Q: The target is a cyclic-phosphate processing Receiver domain-containing protein from an unclassified Sarcina.

Target sequence: MSLYIYIDDTRKPIFTDCIWAKDYEGAITAVENNAKDNHLIIDFDHDLGTEKTGYDLAKWLVANQYTGDFRVHSMYPVGHKNISDLLKQYGWREFY

Starting nanobody, numbered sequentially along the chain: DVQLVESGGGSVQAGGSLRLSCAASGRTSSTIFSAWFRQAPGKEREFVVAILRRFGFTSYADSVKGRFTISVDNAKDTVYLQMNSLKPEDTAVYYCAAMNDPFGGDGDVDYWGLGTQVTVSS

Structure prediction before any mutation:
Amino acid sequence: MSLYIYIDDTRKPIFTDCIWAKDYEGAITAVENNAKDNHLIIDFDHDLGTEKTGYDLAKWLVANQYTGDFRVHSMYPVGHKNISDLLKQYGWREFY
Amino acid sequence: DVQLVESGGGSVQAGGSLRLSCAASGRTSSTIFSAWFRQAPGKEREFVVAILRRFGFTSYADSVKGRFTISVDNAKDTVYLQMNSLKPEDTAVYYCAAMNDPFGGDGDVDYWGLGTQVTVSS
Repeated sequence: MSLYIYIDDTRKPIFTDCIWAKDYEGAITAVENNAKDNHLIIDFDHDLGTEKTGYDLAKWLVANQYTGDFRVHSMYPVGHKNISDLLKQYGWREFY
Repeated sequence: DVQLVESGGGSVQAGGSLRLSCAASGRTSSTIFSAWFRQAPGKEREFVVAILRRFGFTSYADSVKGRFTISVDNAKDTVYLQMNSLKPEDTAVYYCAAMNDPFGGDGDVDYWGLGTQVTVSS
């Protein structure tokens, strides 16, 4: 099965069947609880309202050998590029 | 820019079915979500259903779950809404929408169609 994890510290996604992760720790919990049984689709933001960012989450995913599909909905170009470049290098597929 | 053209609206008796189509043209890859909204007379436009087109992930308003089904033909850039077991309260203008942000308000929609009327008689 596929699982859509939407990461945004303030805005609730319209998809009620997805996981809304509001911060870095929430996103890690969502991945750890679900990745064994699901193909991951992760929609990143860079700014998570805390010291940890979407890029920190991307590093954690790579370090723990997760893969999946992703996009970045942040309009911050440097944050987008950093997340995208890292994840693509380690087997993630970006969708737009 | 993206142009969205709905079709398939009409009048049916309660319990009947209709299938709406939304044909997209232009820069259709500039958005990744499609949705249907509806607006009954005197009411605000409300969310009906959305789809993440590439992966087929969907989300339905509770009032239509089990009766309505969204689907996509990505080769034709066309989105469909199959509406079964129609009720008089489904009477509305139905709007196709395309968007890049999955946040449920109609203010987050990037492109709207012109709408198609659905009328369900008791």

A: Every structure and outcome discussed here is a prediction, and none rests on a measurement.

Q: What does S59L, in the binder's CDR2, do in the first trial?

A: Predicted binding is reduced. Leucine replaces a small hydroxyl-bearing side chain with a larger hydrophobic one, but neither version is placed reliably on the target, so contacts cannot explain the difference. The starting design remains the baseline, the best design so far, on which the next mutation is made.

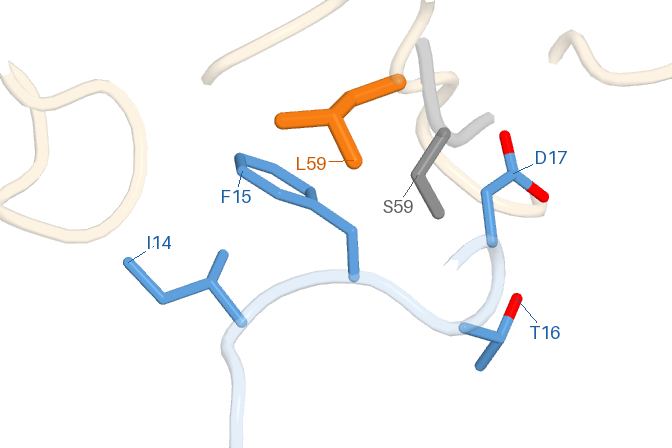
S59L near target I14, F15, T16 and D17, with the old side chain gray, the new one orange and target residues blue. These views use one predicted model apiece and draw its polar contacts as dashes; the discussion ignores those that don't recur across predictions.

Q: What about N100A, in CDR3?

A: The modelled interface improves, and N100A joins the baseline. The nanobody now has a well-defined position, with a backbone hydrogen bond from its A100 to target R71. Alanine's methyl group cannot form that bond itself, so the smaller side chain may simply let the loop settle against the target.

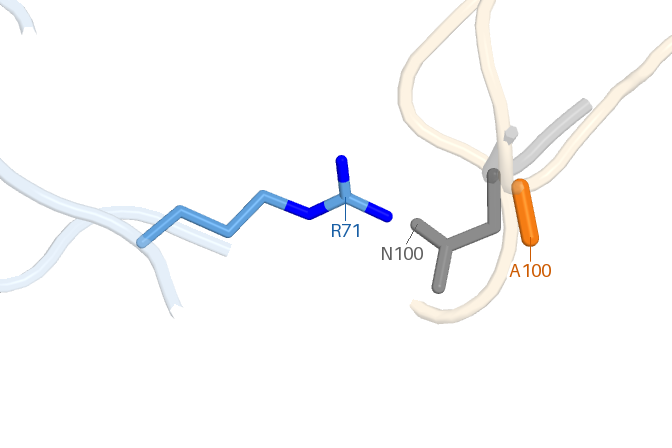
Binder mutation N100A beside target R71.

Q: How does A50L, in CDR2, compare with that baseline?

A: It is strongly disfavored by the calculation. Binder A50 rests against target F15, and with leucine the complex no longer has a dependable arrangement. Both side chains are hydrophobic, so the likely problem is a space too tight for leucine.

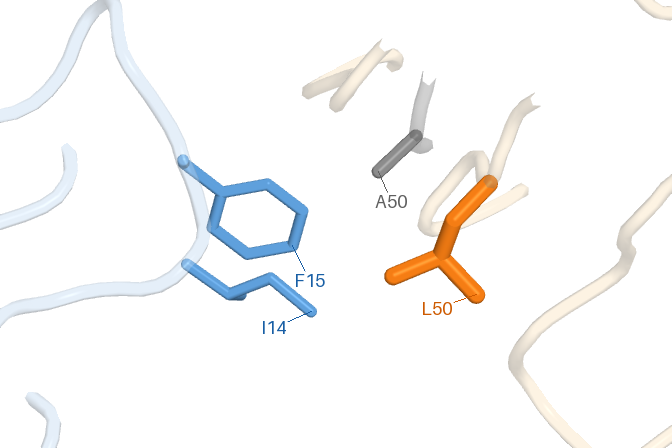
Binder mutation A50L with target I14 and F15.

Q: Back at binder position 59, what happens with S59R?

A: Predicted binding is greatly reduced. In the baseline, S59 hydrogen-bonds to the backbone of target I14 and lies against I14 and F15, whereas the arginine variant cannot be placed with confidence. Since leucine also fares poorly, this position seems to need a small side chain able to reach that backbone with a polar group.

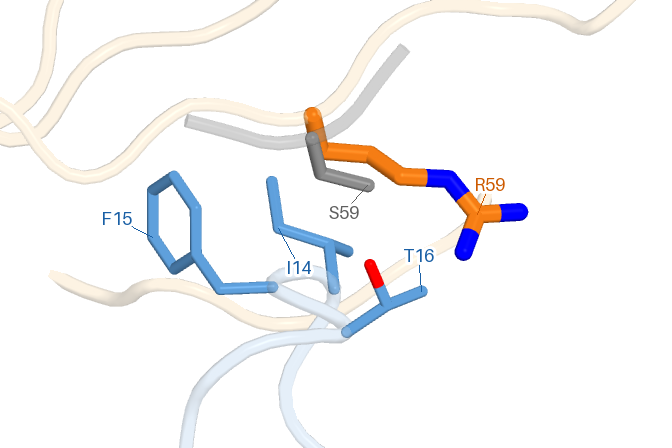
Binder mutation S59R with target I14, F15 and T16.

Q: And F57G, also in CDR2?

A: It is predicted to weaken binding substantially. The binder's F57 ring covers target S2, L3, Y4 and I41, all in strands, and with glycine no clear binding mode emerges. Removing the side chain probably uncovers that largely hydrophobic patch and may also loosen the loop.

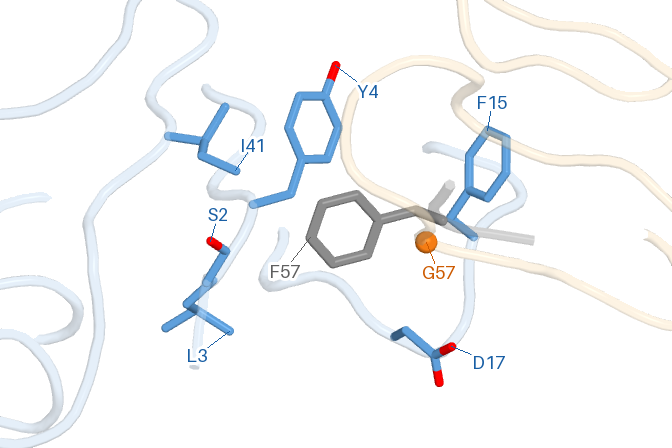
Binder mutation F57G with target S2, L3, Y4 and I41 among the residues shown.

Q: What does D101I do in CDR3?

A: It underperforms badly in silico. Binder D101 forms a salt bridge with target R71, and isoleucine leaves the docking uncertain. The cause could be the lost charge or the arrival of a branched, nonpolar group at a polar site, and this trial alone cannot separate them.

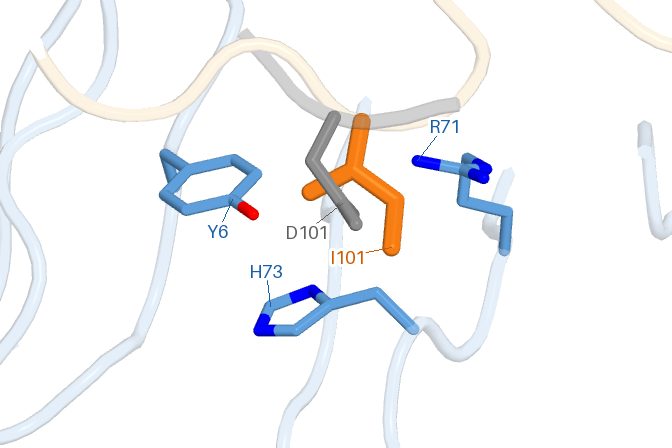
Binder mutation D101I with target Y6, R71 and H73.

Q: How does F33L, in CDR1, fare?

A: The modelled interface deteriorates sharply. Binder F33 sits against target F15, while the leucine variant has no reliable placement. Hydrophobic character alone appears insufficient, which suggests that the ring's reach or flat face matters.

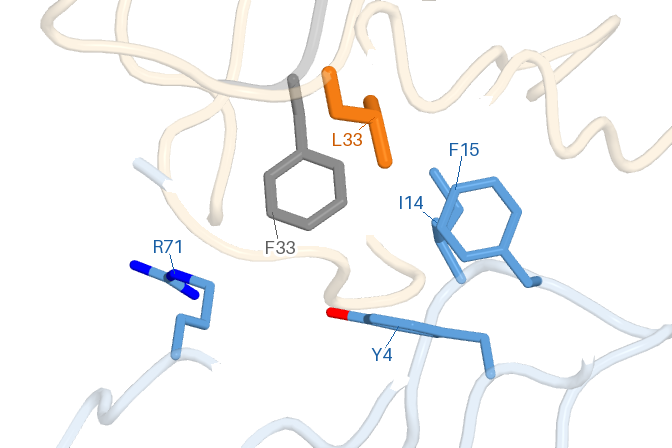
Binder mutation F33L with target Y4, I14, F15 and R71.

Q: What comes of F55W, in CDR2?

A: It is disfavored by the calculation. Binder F55 contacts target I41, D69 and F95, but with tryptophan the complex is poorly defined. The side chain is still aromatic, so the larger double ring may just fit this spot less well.

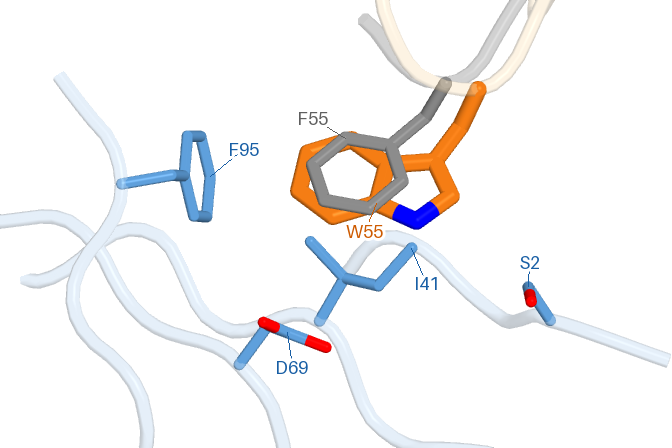
Binder mutation F55W with target S2, I41, D69 and F95.

Q: And P102L, in CDR3?

A: Predicted binding is reduced by a wide margin. Binder P102 nestles against target Y6, P13 and F15, and its backbone hydrogen-bonds to that of target I14. Leucine yields no trustworthy arrangement. Proline's compact, rigid ring plausibly supplies the packing while holding the backbone in position for that bond.

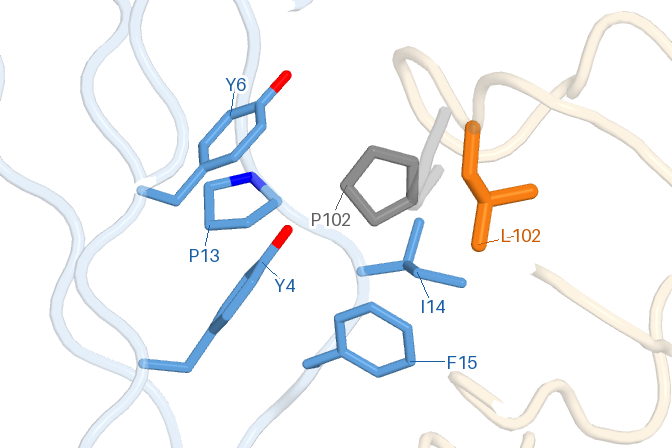
Binder mutation P102L with target Y4, Y6, P13, I14 and F15.

Q: Returning to binder position 57, what does F57Q do?

A: It underperforms in silico. Glutamine keeps contact with target Y4 and hydrogen-bonds to the backbone of target S2, but gives up the ring's packing against L3 and I41. Elsewhere, binder R54 gains a salt bridge to target D69 while approaching the like charge of target R93. Together with the larger loss for glycine, this suggests that a polar side chain only partly replaces the ring's hydrophobic coverage.

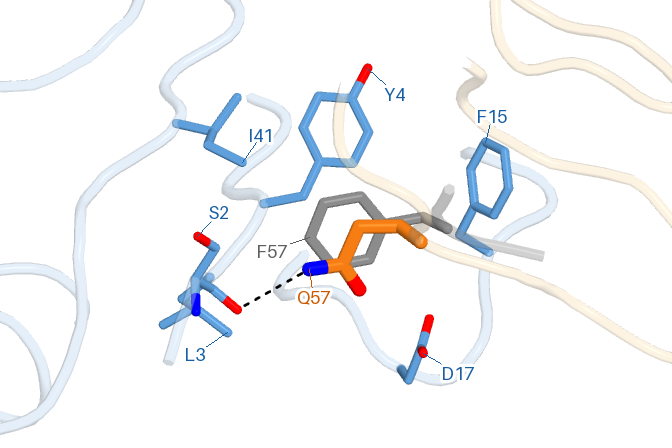
Binder mutation F57Q with target residues including S2, L3, Y4 and I41.

Q: What about T58N, next door in CDR2?

A: Predicted binding is essentially unchanged, so the baseline keeps threonine. Both side chains only graze target F15, consistent with a position at the margin of the interface.

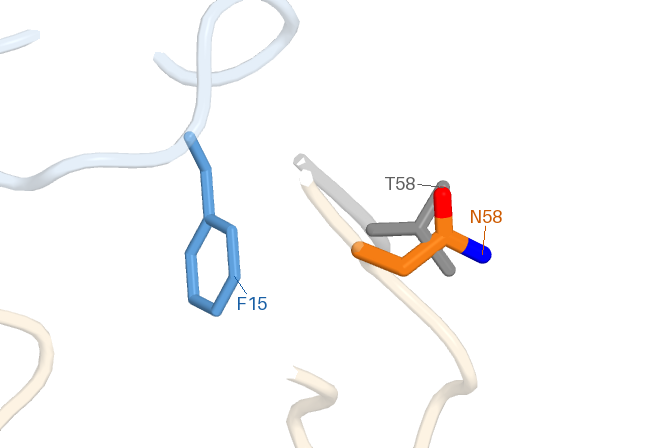
Binder mutation T58N beside target F15.

Q: How does F103S, in CDR3, turn out?

A: It is predicted to weaken binding. Binder F103 lies across target Y6 and the loop residues R11, K12 and P13, and with serine the nanobody's position becomes uncertain. A broad ring can cover tyrosine, proline and the hydrocarbon stems of arginine and lysine, which serine is presumably too small to do.

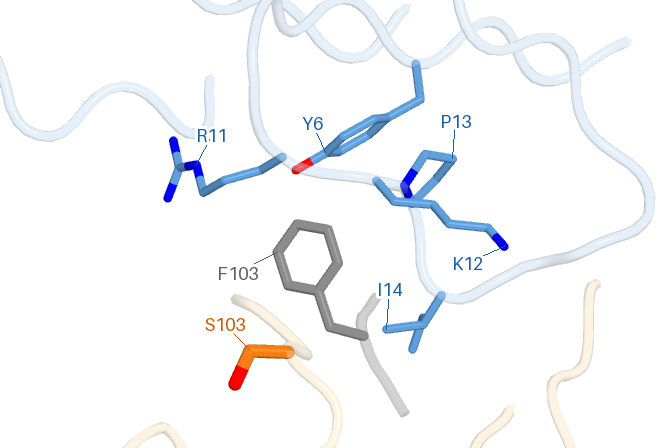
Binder mutation F103S with target Y6, R11, K12, P13 and I14.

Q: What is the result of T58S, in CDR2?

A: The calculation disfavors it. Binder T58 has only a glancing contact with target F15, yet the serine variant loses a well-defined placement. Given that asparagine is tolerated here, the contacts do not explain this result.

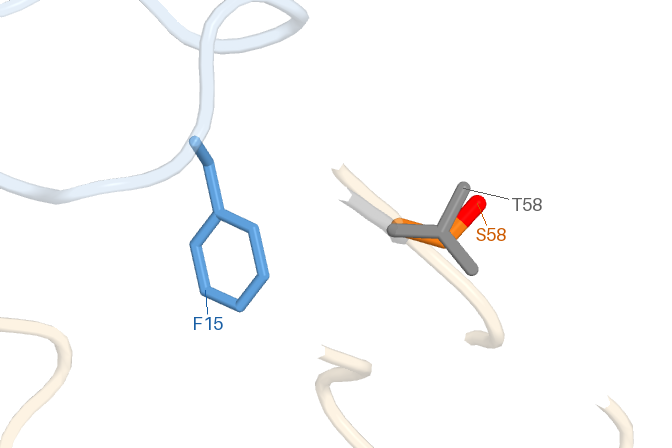
Binder mutation T58S beside target F15.

Q: And I51Y, in the same loop?

A: Predicted binding is severely reduced. Binder I51 merely brushes target F15, and tyrosine gives no dependable complex. So slight a contact hardly accounts for the loss, though the bulky ring might disturb the nanobody's own packing beneath CDR2.

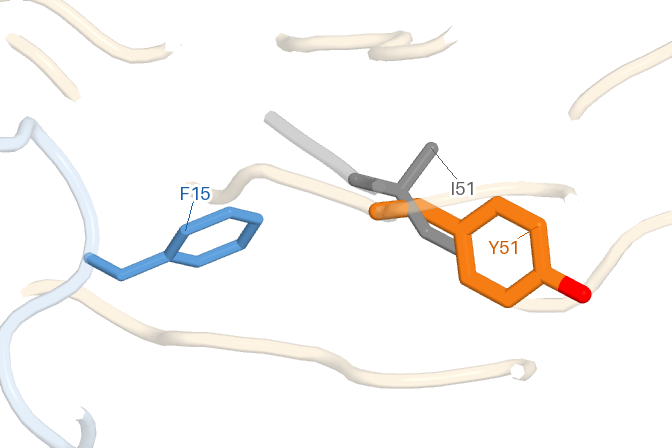
Binder mutation I51Y beside target F15.

Q: What does D101H, in CDR3, do?

A: It outperforms the baseline in silico and is carried forward with N100A. The salt bridge to target R71 disappears, and binder H101 rests against target H73 instead. A negative charge is therefore not required here. Histidine's flat, polar ring may suit these surroundings in a way that isoleucine's branched hydrocarbon does not.

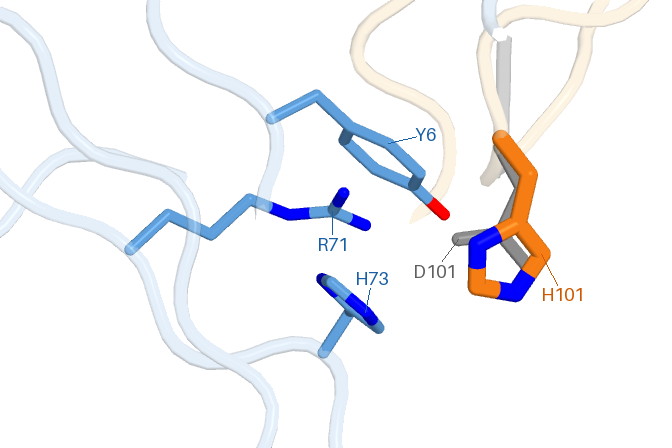
Binder mutation D101H with target Y6, R71 and H73.

Q: On that baseline, how does I32P in CDR1 fare?

A: The modelled interface improves greatly, and I32P enters the baseline. Proline touches the same target residues as isoleucine, R71 and Y96. The contact changes lie elsewhere: binder L52 gains packing against target F15 and F95, while binder A50 loses its contact with F15. Proline may constrain CDR1 so that the neighboring CDR2 seats better.

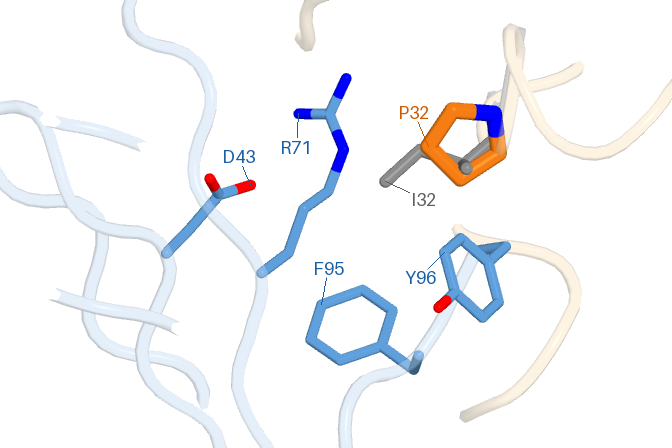
Binder mutation I32P with target D43, R71, F95 and Y96.

Q: What happens with F103I, in CDR3?

A: It is predicted to weaken binding markedly. Of the ring's target partners, Y6, R11, K12 and P13, isoleucine keeps only R11. Binder L52 also loses target F95, and binder F57 loses a contact it has with target F15 in this baseline. New contacts from binder R54 to target F95 and from binder H101 to target R11 apparently do not compensate. With serine also disfavored, the ring's breadth seems to be what counts.

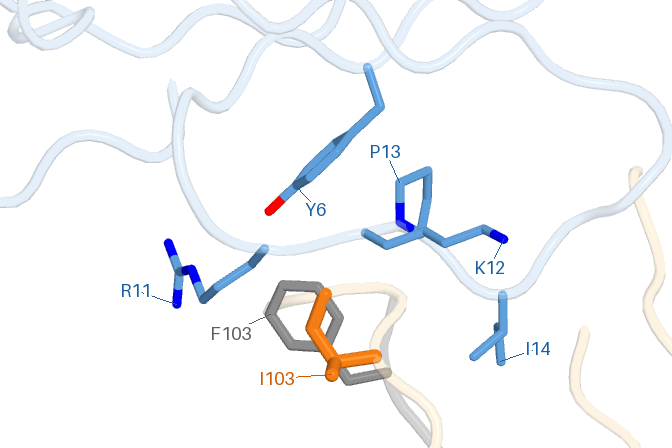
Binder mutation F103I with target Y6, R11, K12, P13 and I14.

Q: And F33Y, in CDR1?

A: Predicted binding is reduced. In this baseline, binder F33 lies against target Y4 and F15. Tyrosine keeps the F15 contact and hydrogen-bonds to target Y4 and D43. Meanwhile, binder A50 regains target F15, binder L52 loses it, and binder F57 loses target L3. The new hydrogen bonds may not repay the cost of stripping water from the hydroxyl and shifting the nearby packing.

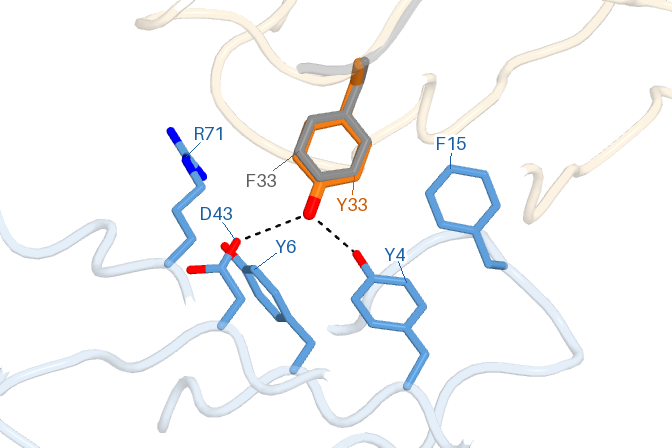
Binder mutation F33Y with target Y4, Y6, F15, D43 and R71.

Q: Which design comes out best overall?

A: It is I32P+N100A+D101H, which far outperforms the starting nanobody in silico and has a confidently modelled interface.

Its sequence is: DVQLVESGGGSVQAGGSLRLSCAASGRTSSTPFSAWFRQAPGKEREFVVAILRRFGFTSYADSVKGRFTISVDNAKDTVYLQMNSLKPEDTAVYYCAAMAHPFGGDGDVDYWGLGTQVTVSS

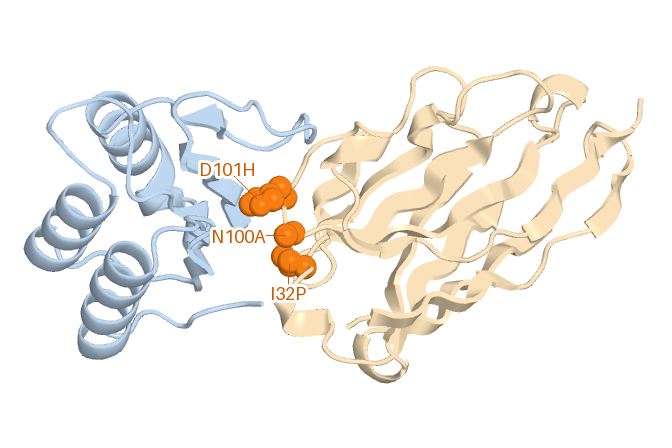
The whole final complex, with the target pale blue, the binder pale orange and the side chains that differ from the start as orange spheres.

Q: What does this target want from a binder?

A: The predictions favor phenylalanines spread over the target's strands and the loop around its F15. Binder F33 meets target Y4 and F15, binder F55 meets target I41, D69 and F95, and binder F57 spans target S2, L3, Y4, F15 and I41. Binder F103 covers target Y6 and R11 through P13. Binder L52 adds hydrophobic packing, and framework F47 touches target I14, though neither is varied in these trials.

Along the backbone of target I14, the calculation favors the binder's small, hydrogen-bonding S59 and its rigid P102. Near target R71, H73 and Y96, it favors proline at binder position 32, alanine at 100 and histidine at 101.

The predictions argue against exchanging the four tested phenylalanines for the smaller, aliphatic, more polar or larger side chains tried at each. They also disfavor extra bulk at binder positions 50, 51 and 59, serine at 58, isoleucine at 101 and leucine at 102. A new hydrogen bond or salt bridge is no guarantee of better predicted binding here, particularly when it comes at the expense of close packing.